The target was an anti-sigma factor antagonist from Clostridia.

Target sequence: MQQAKALQDRVTVVLAGELDHYTASQIRAQLDEILQDPTLNHLVLDMGNLTFMDSSGIGVLLGRLRILQMRGGSLSVKNMQPPIAKLFRLTGMHRVITVLDEFKGGQSE

Starting nanobody, numbered sequentially along the chain: EVQLVESGGGLVQAGESLRLSCAASGSSSGFFQMGWYRQPPGKQREGVAAIESDGSTYDAESVKGRFAISKANAKNTVYLQMNSLRPEDTAVYYCKVITQGGSYWGQGTQVTVSS

Co-folded model of the target and the binder:
């Protein structure tokens, strides 16, 4: 991680639409298909086009986090719309999943 | 399924340039990442450069400033411009793409740089 290595061990995946009880199994399967690639240790989810997420979505993210942690890797998210960012904060997900971009710079007074 | 057609490899002398192309075809619904790996003789395959759907690029330190990755979205084609080639750049170069269906690899194209 601290040395220069294969720079393609990270991928950004765009999520769109809704991640809820009705879509969770399909999105989980898509992410698991991507994570079958053994060269990938880091997954960044671009949630800019994701308009809704509920507790089923939290479960999908936690399951993928555990897969990546077993490889010594990480799960990060970015571009969350405000309702989803609020869900993240209220459920404590920001403590285990890195939130890129705005969490560090724009929200504290 | 996704099919990848690589081209542009060959034999060149040190200091010269090559441009690799990888045209992706098939029924996939777009690509999260397209890029290049290489396998030098007797060594493990290593990442060279990648470009993500938002245009962000990543380069290996060994090629920074010499290689440039780009894409032509209308053609689902990724390019690797390789300038100031050195003998240590000699390798089989593989195109790789990442889709909702997972990762796909090209068959490889040989690049040989003589001194």
């Amino acid at each position: 991680m601290q040395q220069a290595k294969a720079l393609q061990d990270r991928v950004t995946v765009v999520l769109a639409g809704e991640l809820d009880h009705y879509t969770a199994s399909q999105i989980r399967a898509q992410l698991d298909e991507i994570l079958q690639d053994p060269t990938l240790n880091h997954l960044v989810l671009d949630m800019g086009n994701l308009t809704f997420m509920d507790s089923s979505g939290i479960g999908v993210l936690l399951g993928r986090l555990r897969i990546l942690q077993m490889r010594g890797g990480s799960l990060s998210v970015k571009n969350m719309q405000p309702p989803i960012a609020k869900l993240f904060r209220l459920t404590g997900m920001h403590r285990v999943i890195t939130v890129l971009d705005e969490f560090k710079g724009g929200q504290s007074e | 399924e996704v099919q990848l057609v690589e081209s542009g490899g060959g034999l060149v002398q040190a200091g010269e340039s090559l441009r690799l192309s990888c045209a992706a075809s098939g029924s996939s619904s777009g690509f999260f990442q397209m890029g290049w790996y290489r396998q030098p003789p007797g060594k493990q395959r290593e990442g060279v450069a990648a470009i993500e759907s938002d245009g962000s690029t990543y380069d290996a330190e060994s090629v920074k400033g010499r290689f440039a990755i780009s894409k032509a979205n209308a053609k689902n084609t990724v390019y690797l411009q390789m300038n100031s080639l050195r003998p240590e750049d000699t390798a089989v170069y593989y195109c790789k793409v990442i889709t909702q269906g997972g990762s796909y690899w090209g068959q490889g194209t040989q690049v040989t740089v003589s001194s």

All structures and binding outcomes here were predicted by computation, not measured.

Taken alone, Q100T was predicted to bind about as tightly as the starting design. In the binder's CDR3, glutamine had only grazed target Q30, E33 and I34. Threonine settled against Q30, and binder I98 reached target I34, but to no clear benefit, so the start remained the current lead.

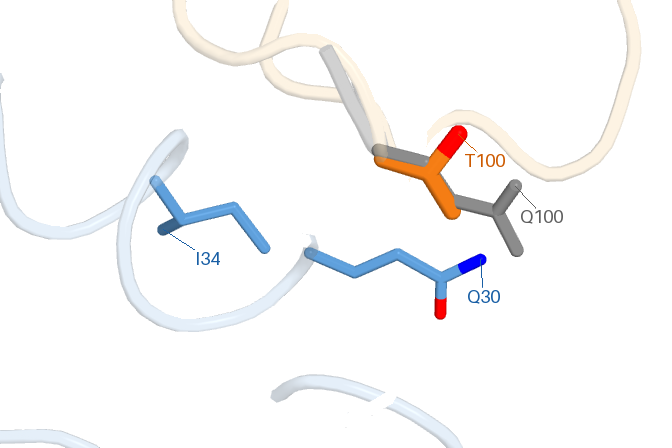
Q100T beside target Q30 and I34, with the old side chain gray, the new one orange and target residues blue. Dashes in these pictures mark polar contacts in a single prediction; a bond that most other predictions lack is treated as absent in the text.

The binder bearing I98T engaged the target far less tightly in the model. This CDR3 isoleucine had rested against target V11 and L40, whereas threonine kept only V11. The smaller, more polar side chain probably covered this hydrophobic patch poorly.

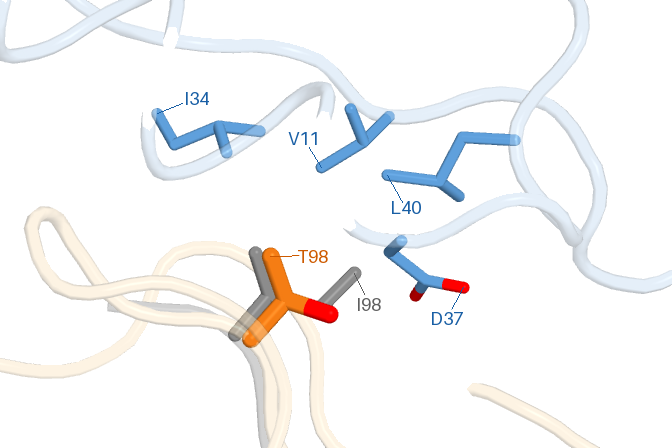
I98T with target V11, I34, D37 and L40.

For I98Y, the predicted call was a large loss of binding. The V11 and L40 contacts gave way to a complex that could not be placed reliably. With both threonine and tyrosine failing, the patch seemed to prefer a medium-sized aliphatic residue.

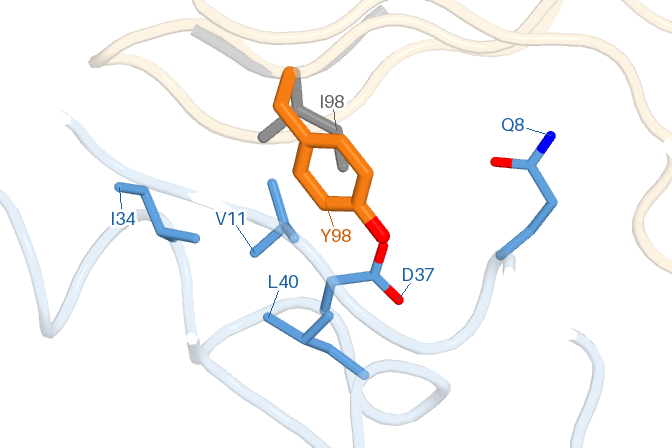
I98Y with target V11, I34, D37 and L40.

The model suggested that F32D with I98Y left affinity far lower, again without a trustworthy pose. In CDR1, F32 had lain against target V13, V14 and I34, an unlikely home for a charge. Since I98Y already failed alone, the aspartate's own cost was unknown.

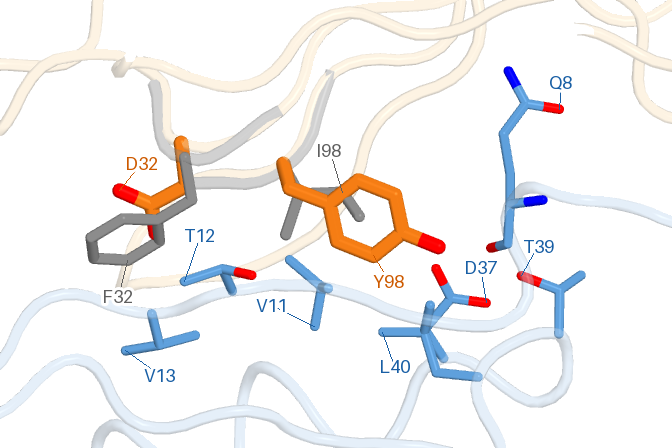
F32D and I98Y laid onto the earlier pose, with target V11, V13 and L40.

On its own, Q33E was expected to bind far more weakly, and no dependable pose emerged. The CDR1 glutamine had hydrogen-bonded to the backbone of target R10. Glutamate has a similar shape but is charged and cannot donate a side-chain hydrogen bond, either of which could explain the loss.

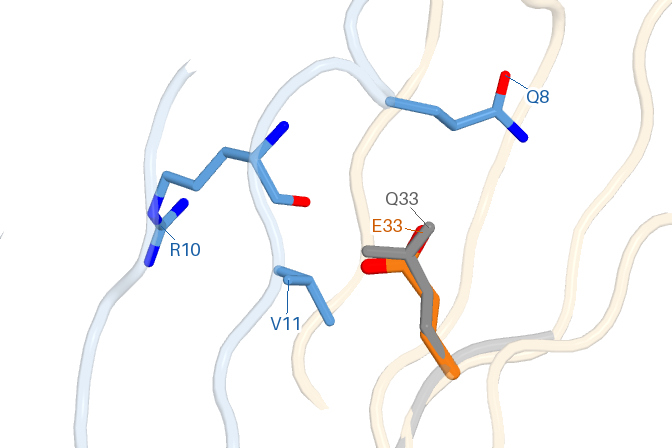
Q33E laid onto the earlier pose, with target Q8, R10 and V11.

A binder carrying K96N and Q100T was predicted to hold the target far less tightly, with its placement uncertain. In CDR3, K96 had formed a salt bridge with target D37 and a hydrogen bond with T39. Q100T had been harmless alone, which pointed to the short, uncharged asparagine.

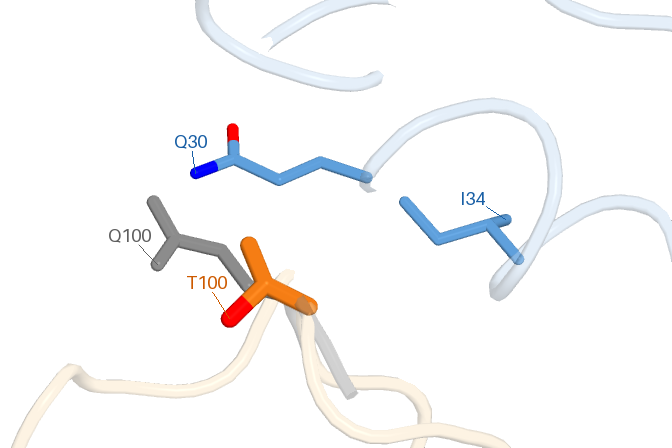
Q100T from this pair, laid onto the earlier pose, with target Q30 and I34.

With S53Y, the prediction was stronger binding. The CDR2 serine had merely brushed target V14, while tyrosine lay against T12, V14 and D46 and hydrogen-bonded to D46. Its ring apparently covered unused surface while carrying a hydroxyl out to the carboxylate. This variant became the current lead.

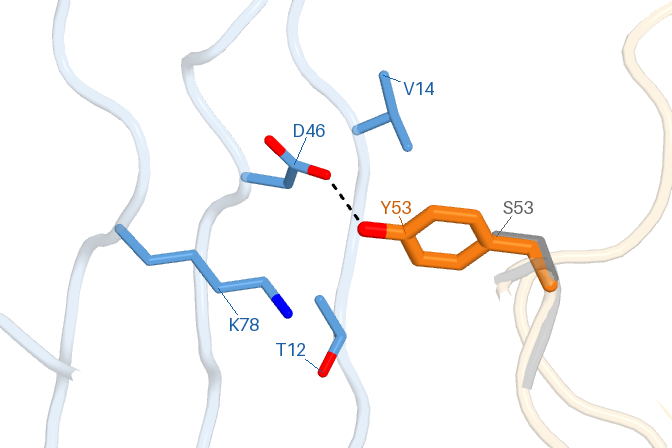
S53Y with target T12, V14, D46 and K78.

Modelling suggested that A50V with D59I raised affinity further. In CDR2, position 50 moved its contact from target Q8 to L7. D59 had only skimmed L7, but I59 met target A4 and made backbone-to-backbone hydrogen bonds with K5 and L7.

Nearby, binder T57 paired with the backbone of target K5 and binder Y58 added contacts with K5 and A6, while framework W36 and Y37 let go of target Q8. Valine and isoleucine both favor extended strands, so they may have helped the target's N-terminal segment line up along CDR2. Neither could be credited separately, and both joined the current lead.

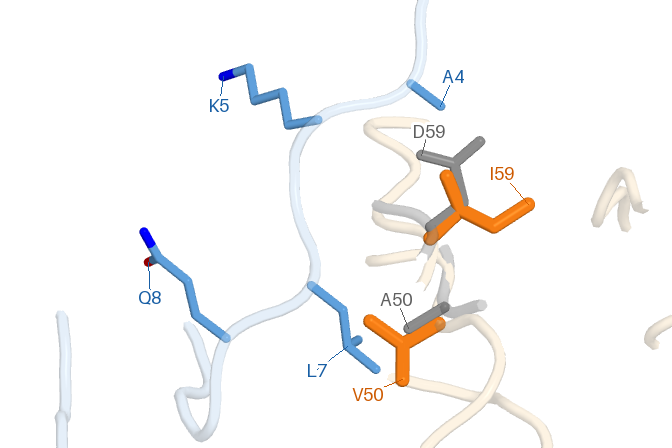
A50V and D59I with target A4, K5, L7 and Q8.

Taken together, Y53S and I59Y were predicted to bind less tightly than the current lead. Serine gave up the hold on target T12, V14 and D46. Y59 only grazed target Q8, and the backbone pairing through binder 57 and 59 disappeared. Undoing the earlier gain at 53 plausibly contributed.

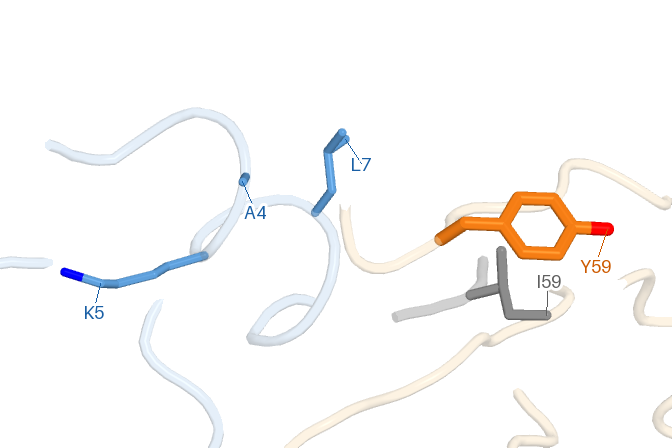
I59Y from this pair, with target A4, K5 and L7.

The binder bearing F32L and Y58G engaged the target more weakly in the model. Leucine kept target V13 but lost V14 and I34. Glycine hardly reached target L7, where tyrosine had spanned K5, A6 and L7. Both swaps removed an aromatic ring, and either could have been responsible.

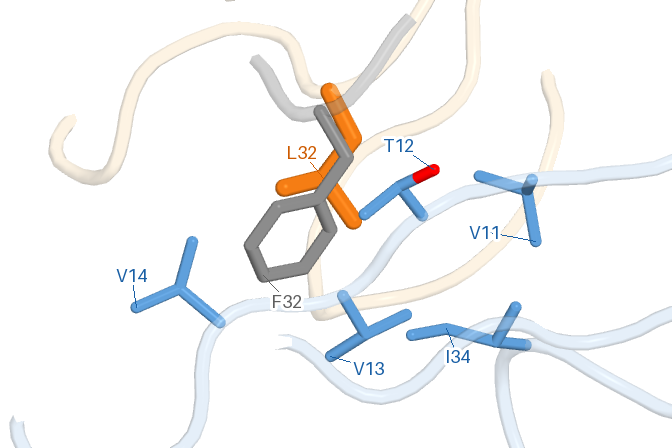
F32L from this pair, with target V13, V14 and I34.

The predicted call on F32V was a steep drop in binding. Valine reached only target V13, probably being too short to bridge to V14 and I34. Binder E52, T57 and I59 also lost contacts, and the return of binder Y37 to target Q8 did not compensate.

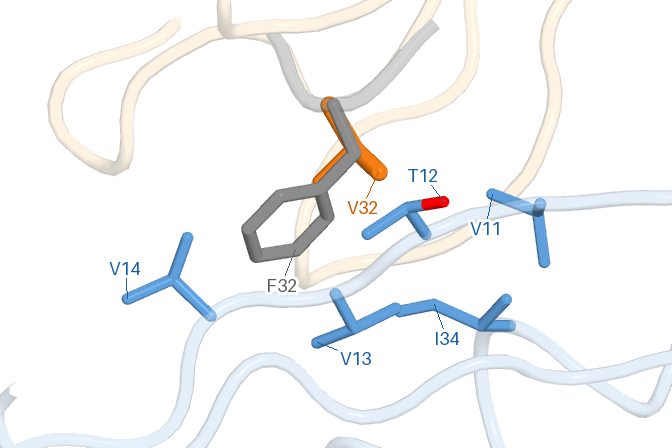
F32V with target V13, V14 and I34.

The model suggested that Y58I lowered affinity. Isoleucine kept target L7 and gained a backbone hydrogen bond with Q8, but lost K5 and A6. Binder Y37 and V50 turned to Q8, while T57 lost target K5 and I59 lost A4. The broad ring had perhaps been holding that segment in register.

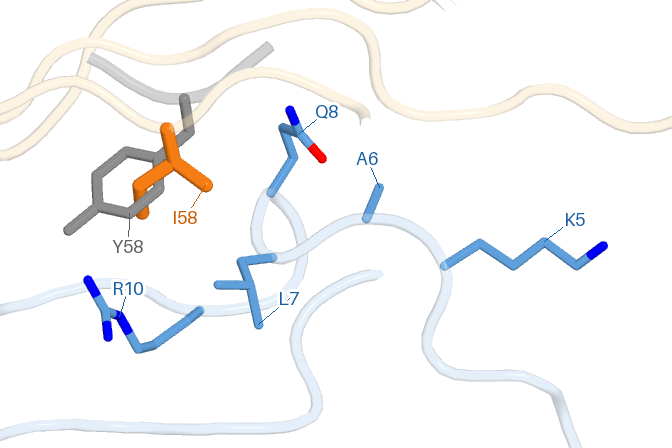
Y58I with target K5, A6, L7 and Q8.

By itself, T57E was expected to bind about as well as the current lead. Glutamate preserved the backbone hydrogen bond with target K5 and added a contact with A4. A main-chain interaction can survive a change of side chain, which likely explained the tolerance. The swap was not kept.

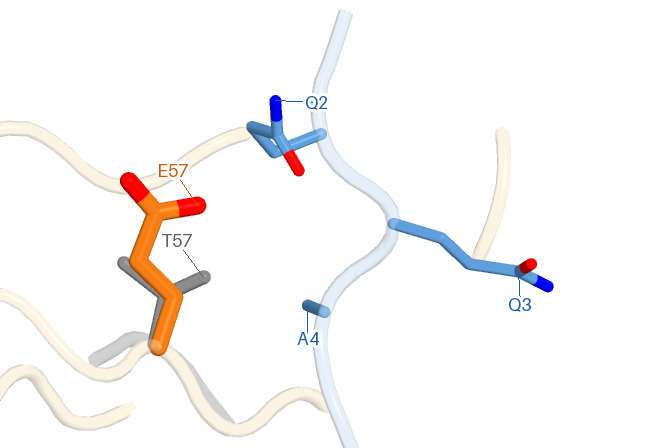
T57E with target Q2, Q3 and A4.

The binder with Y53V was predicted to grip far less tightly. Valine still touched target V14 but lost T12 and D46, including the hydrogen bond. Hydrophobicity alone seemed a poor substitute for tyrosine's reach and hydroxyl.

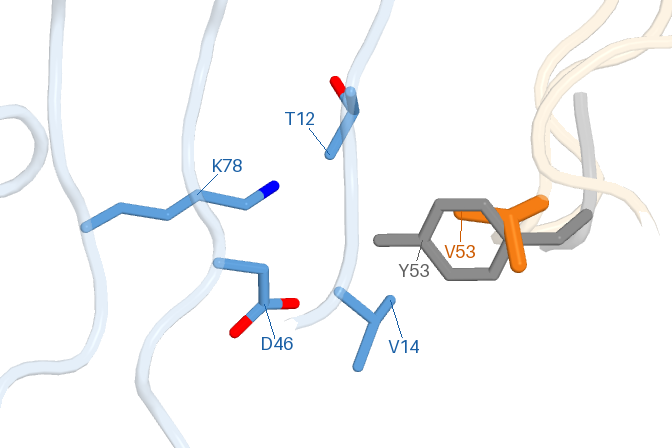
Y53V with target T12, V14 and D46.

For K96I, the prediction was much weaker binding, with no reliable pose. Isoleucine could supply neither the salt bridge to target D37 nor the hydrogen bond to T39. Like the asparagine result, this argued for a long, positively charged side chain here.

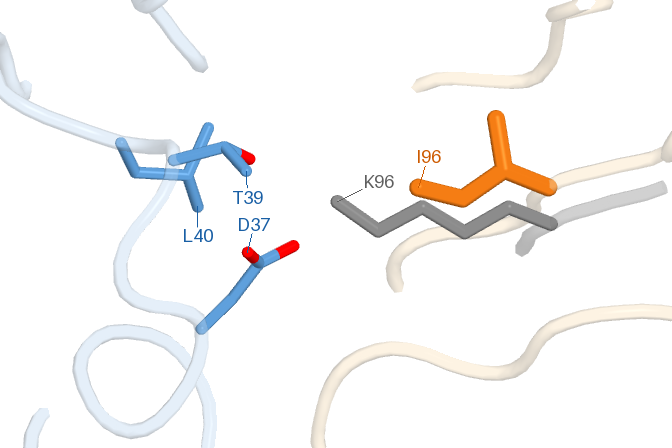
K96I with target D37, T39 and L40.

Modelling indicated that Y58E with I59Y reduced affinity. E58 kept target L7 and formed a salt bridge with R10, but abandoned K5 and A6. Y59 only brushed L7, the backbone pairing was lost, and binder E52 sat less closely against target T12. The new ion pair apparently could not repay these losses.

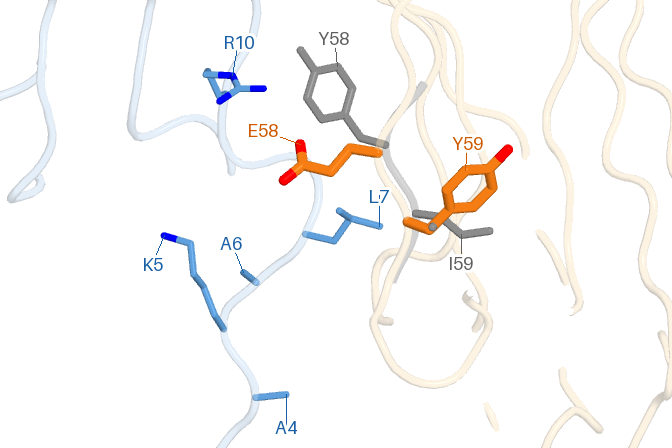
Y58E and I59Y with target A4, K5, A6, L7 and R10.

Taken alone, Y58V was predicted to bind less tightly. Valine contacted target L7 and Q8 in place of the K5 to L7 stretch. Binder T57 and I59 lost their backbone bonds to K5, and I59 left A4, again suggesting that tyrosine steadied its neighbors' pairing.

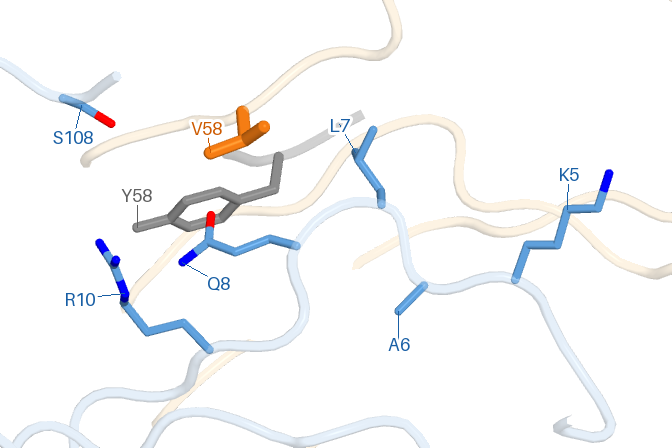
Y58V with target K5, A6, L7 and Q8.

The binder bearing E52G engaged the target far more weakly in the model, and in a different pose. This CDR2 glutamate had rested against target T12 and hydrogen-bonded to both its side chain and backbone. Glycine made no lasting contact, so those bonds had probably helped orient the binder.

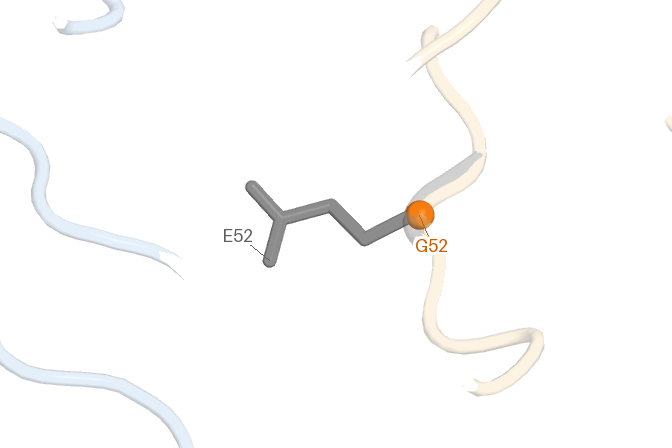
E52G, with the old binder laid onto the new pose and no target residue near enough to draw.

For I59Y alone, the predicted call was little change, and the current lead stood. Tyrosine kept the contact with target A4 and the backbone bonds with K5 and L7. Binder K64 gained A4, while binder T57 lost its bond to K5. In hindsight, the two earlier pairs containing I59Y probably suffered mainly from the swaps at 53 and 58.

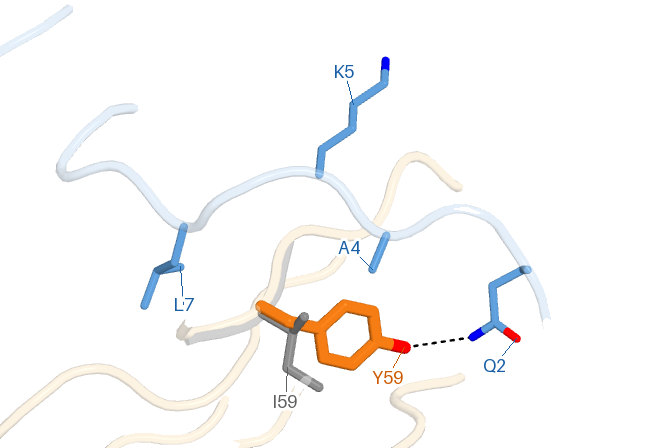
I59Y with target Q2, A4, K5 and L7.

The best design overall carried A50V, S53Y and D59I. It was predicted to bind far better than the start, with a confidently modelled interface.

Final sequence: EVQLVESGGGLVQAGESLRLSCAASGSSSGFFQMGWYRQPPGKQREGVAVIEYDGSTYIAESVKGRFAISKANAKNTVYLQMNSLRPEDTAVYYCKVITQGGSYWGQGTQVTVSS

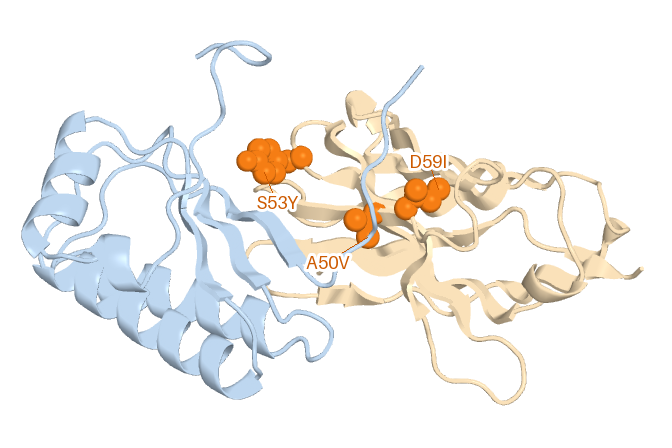
The whole final complex, with the target pale blue, the binder pale orange and side chains that differ from the start as orange spheres.

For this target, the predictions favored a binder that covered its hydrophobic surface with well-fitted side chains: F32 across target V13, V14 and I34, and I98 against target V11, I34 and L40. Around these they favored specific polar partners, namely binder K96 for target D37 and T39, neutral Q33 for the R10 backbone, E52 for T12, and Y53 reaching over T12 and V14 to D46. Binder S103 also hydrogen-bonded to target D37, though it was never varied.

Along target A4 to L7, the predictions favored backbone pairing with CDR2, supported by an aromatic Y58 and by V50 with I59. Binder positions 57, 59 and 100 each tolerated the alternative tried alone. The changes to avoid were shrinking the rings at 32, 53 or 58, making 98 polar or bulky, removing the charge at 96, putting a negative charge at 33, and stripping the side chain from 52.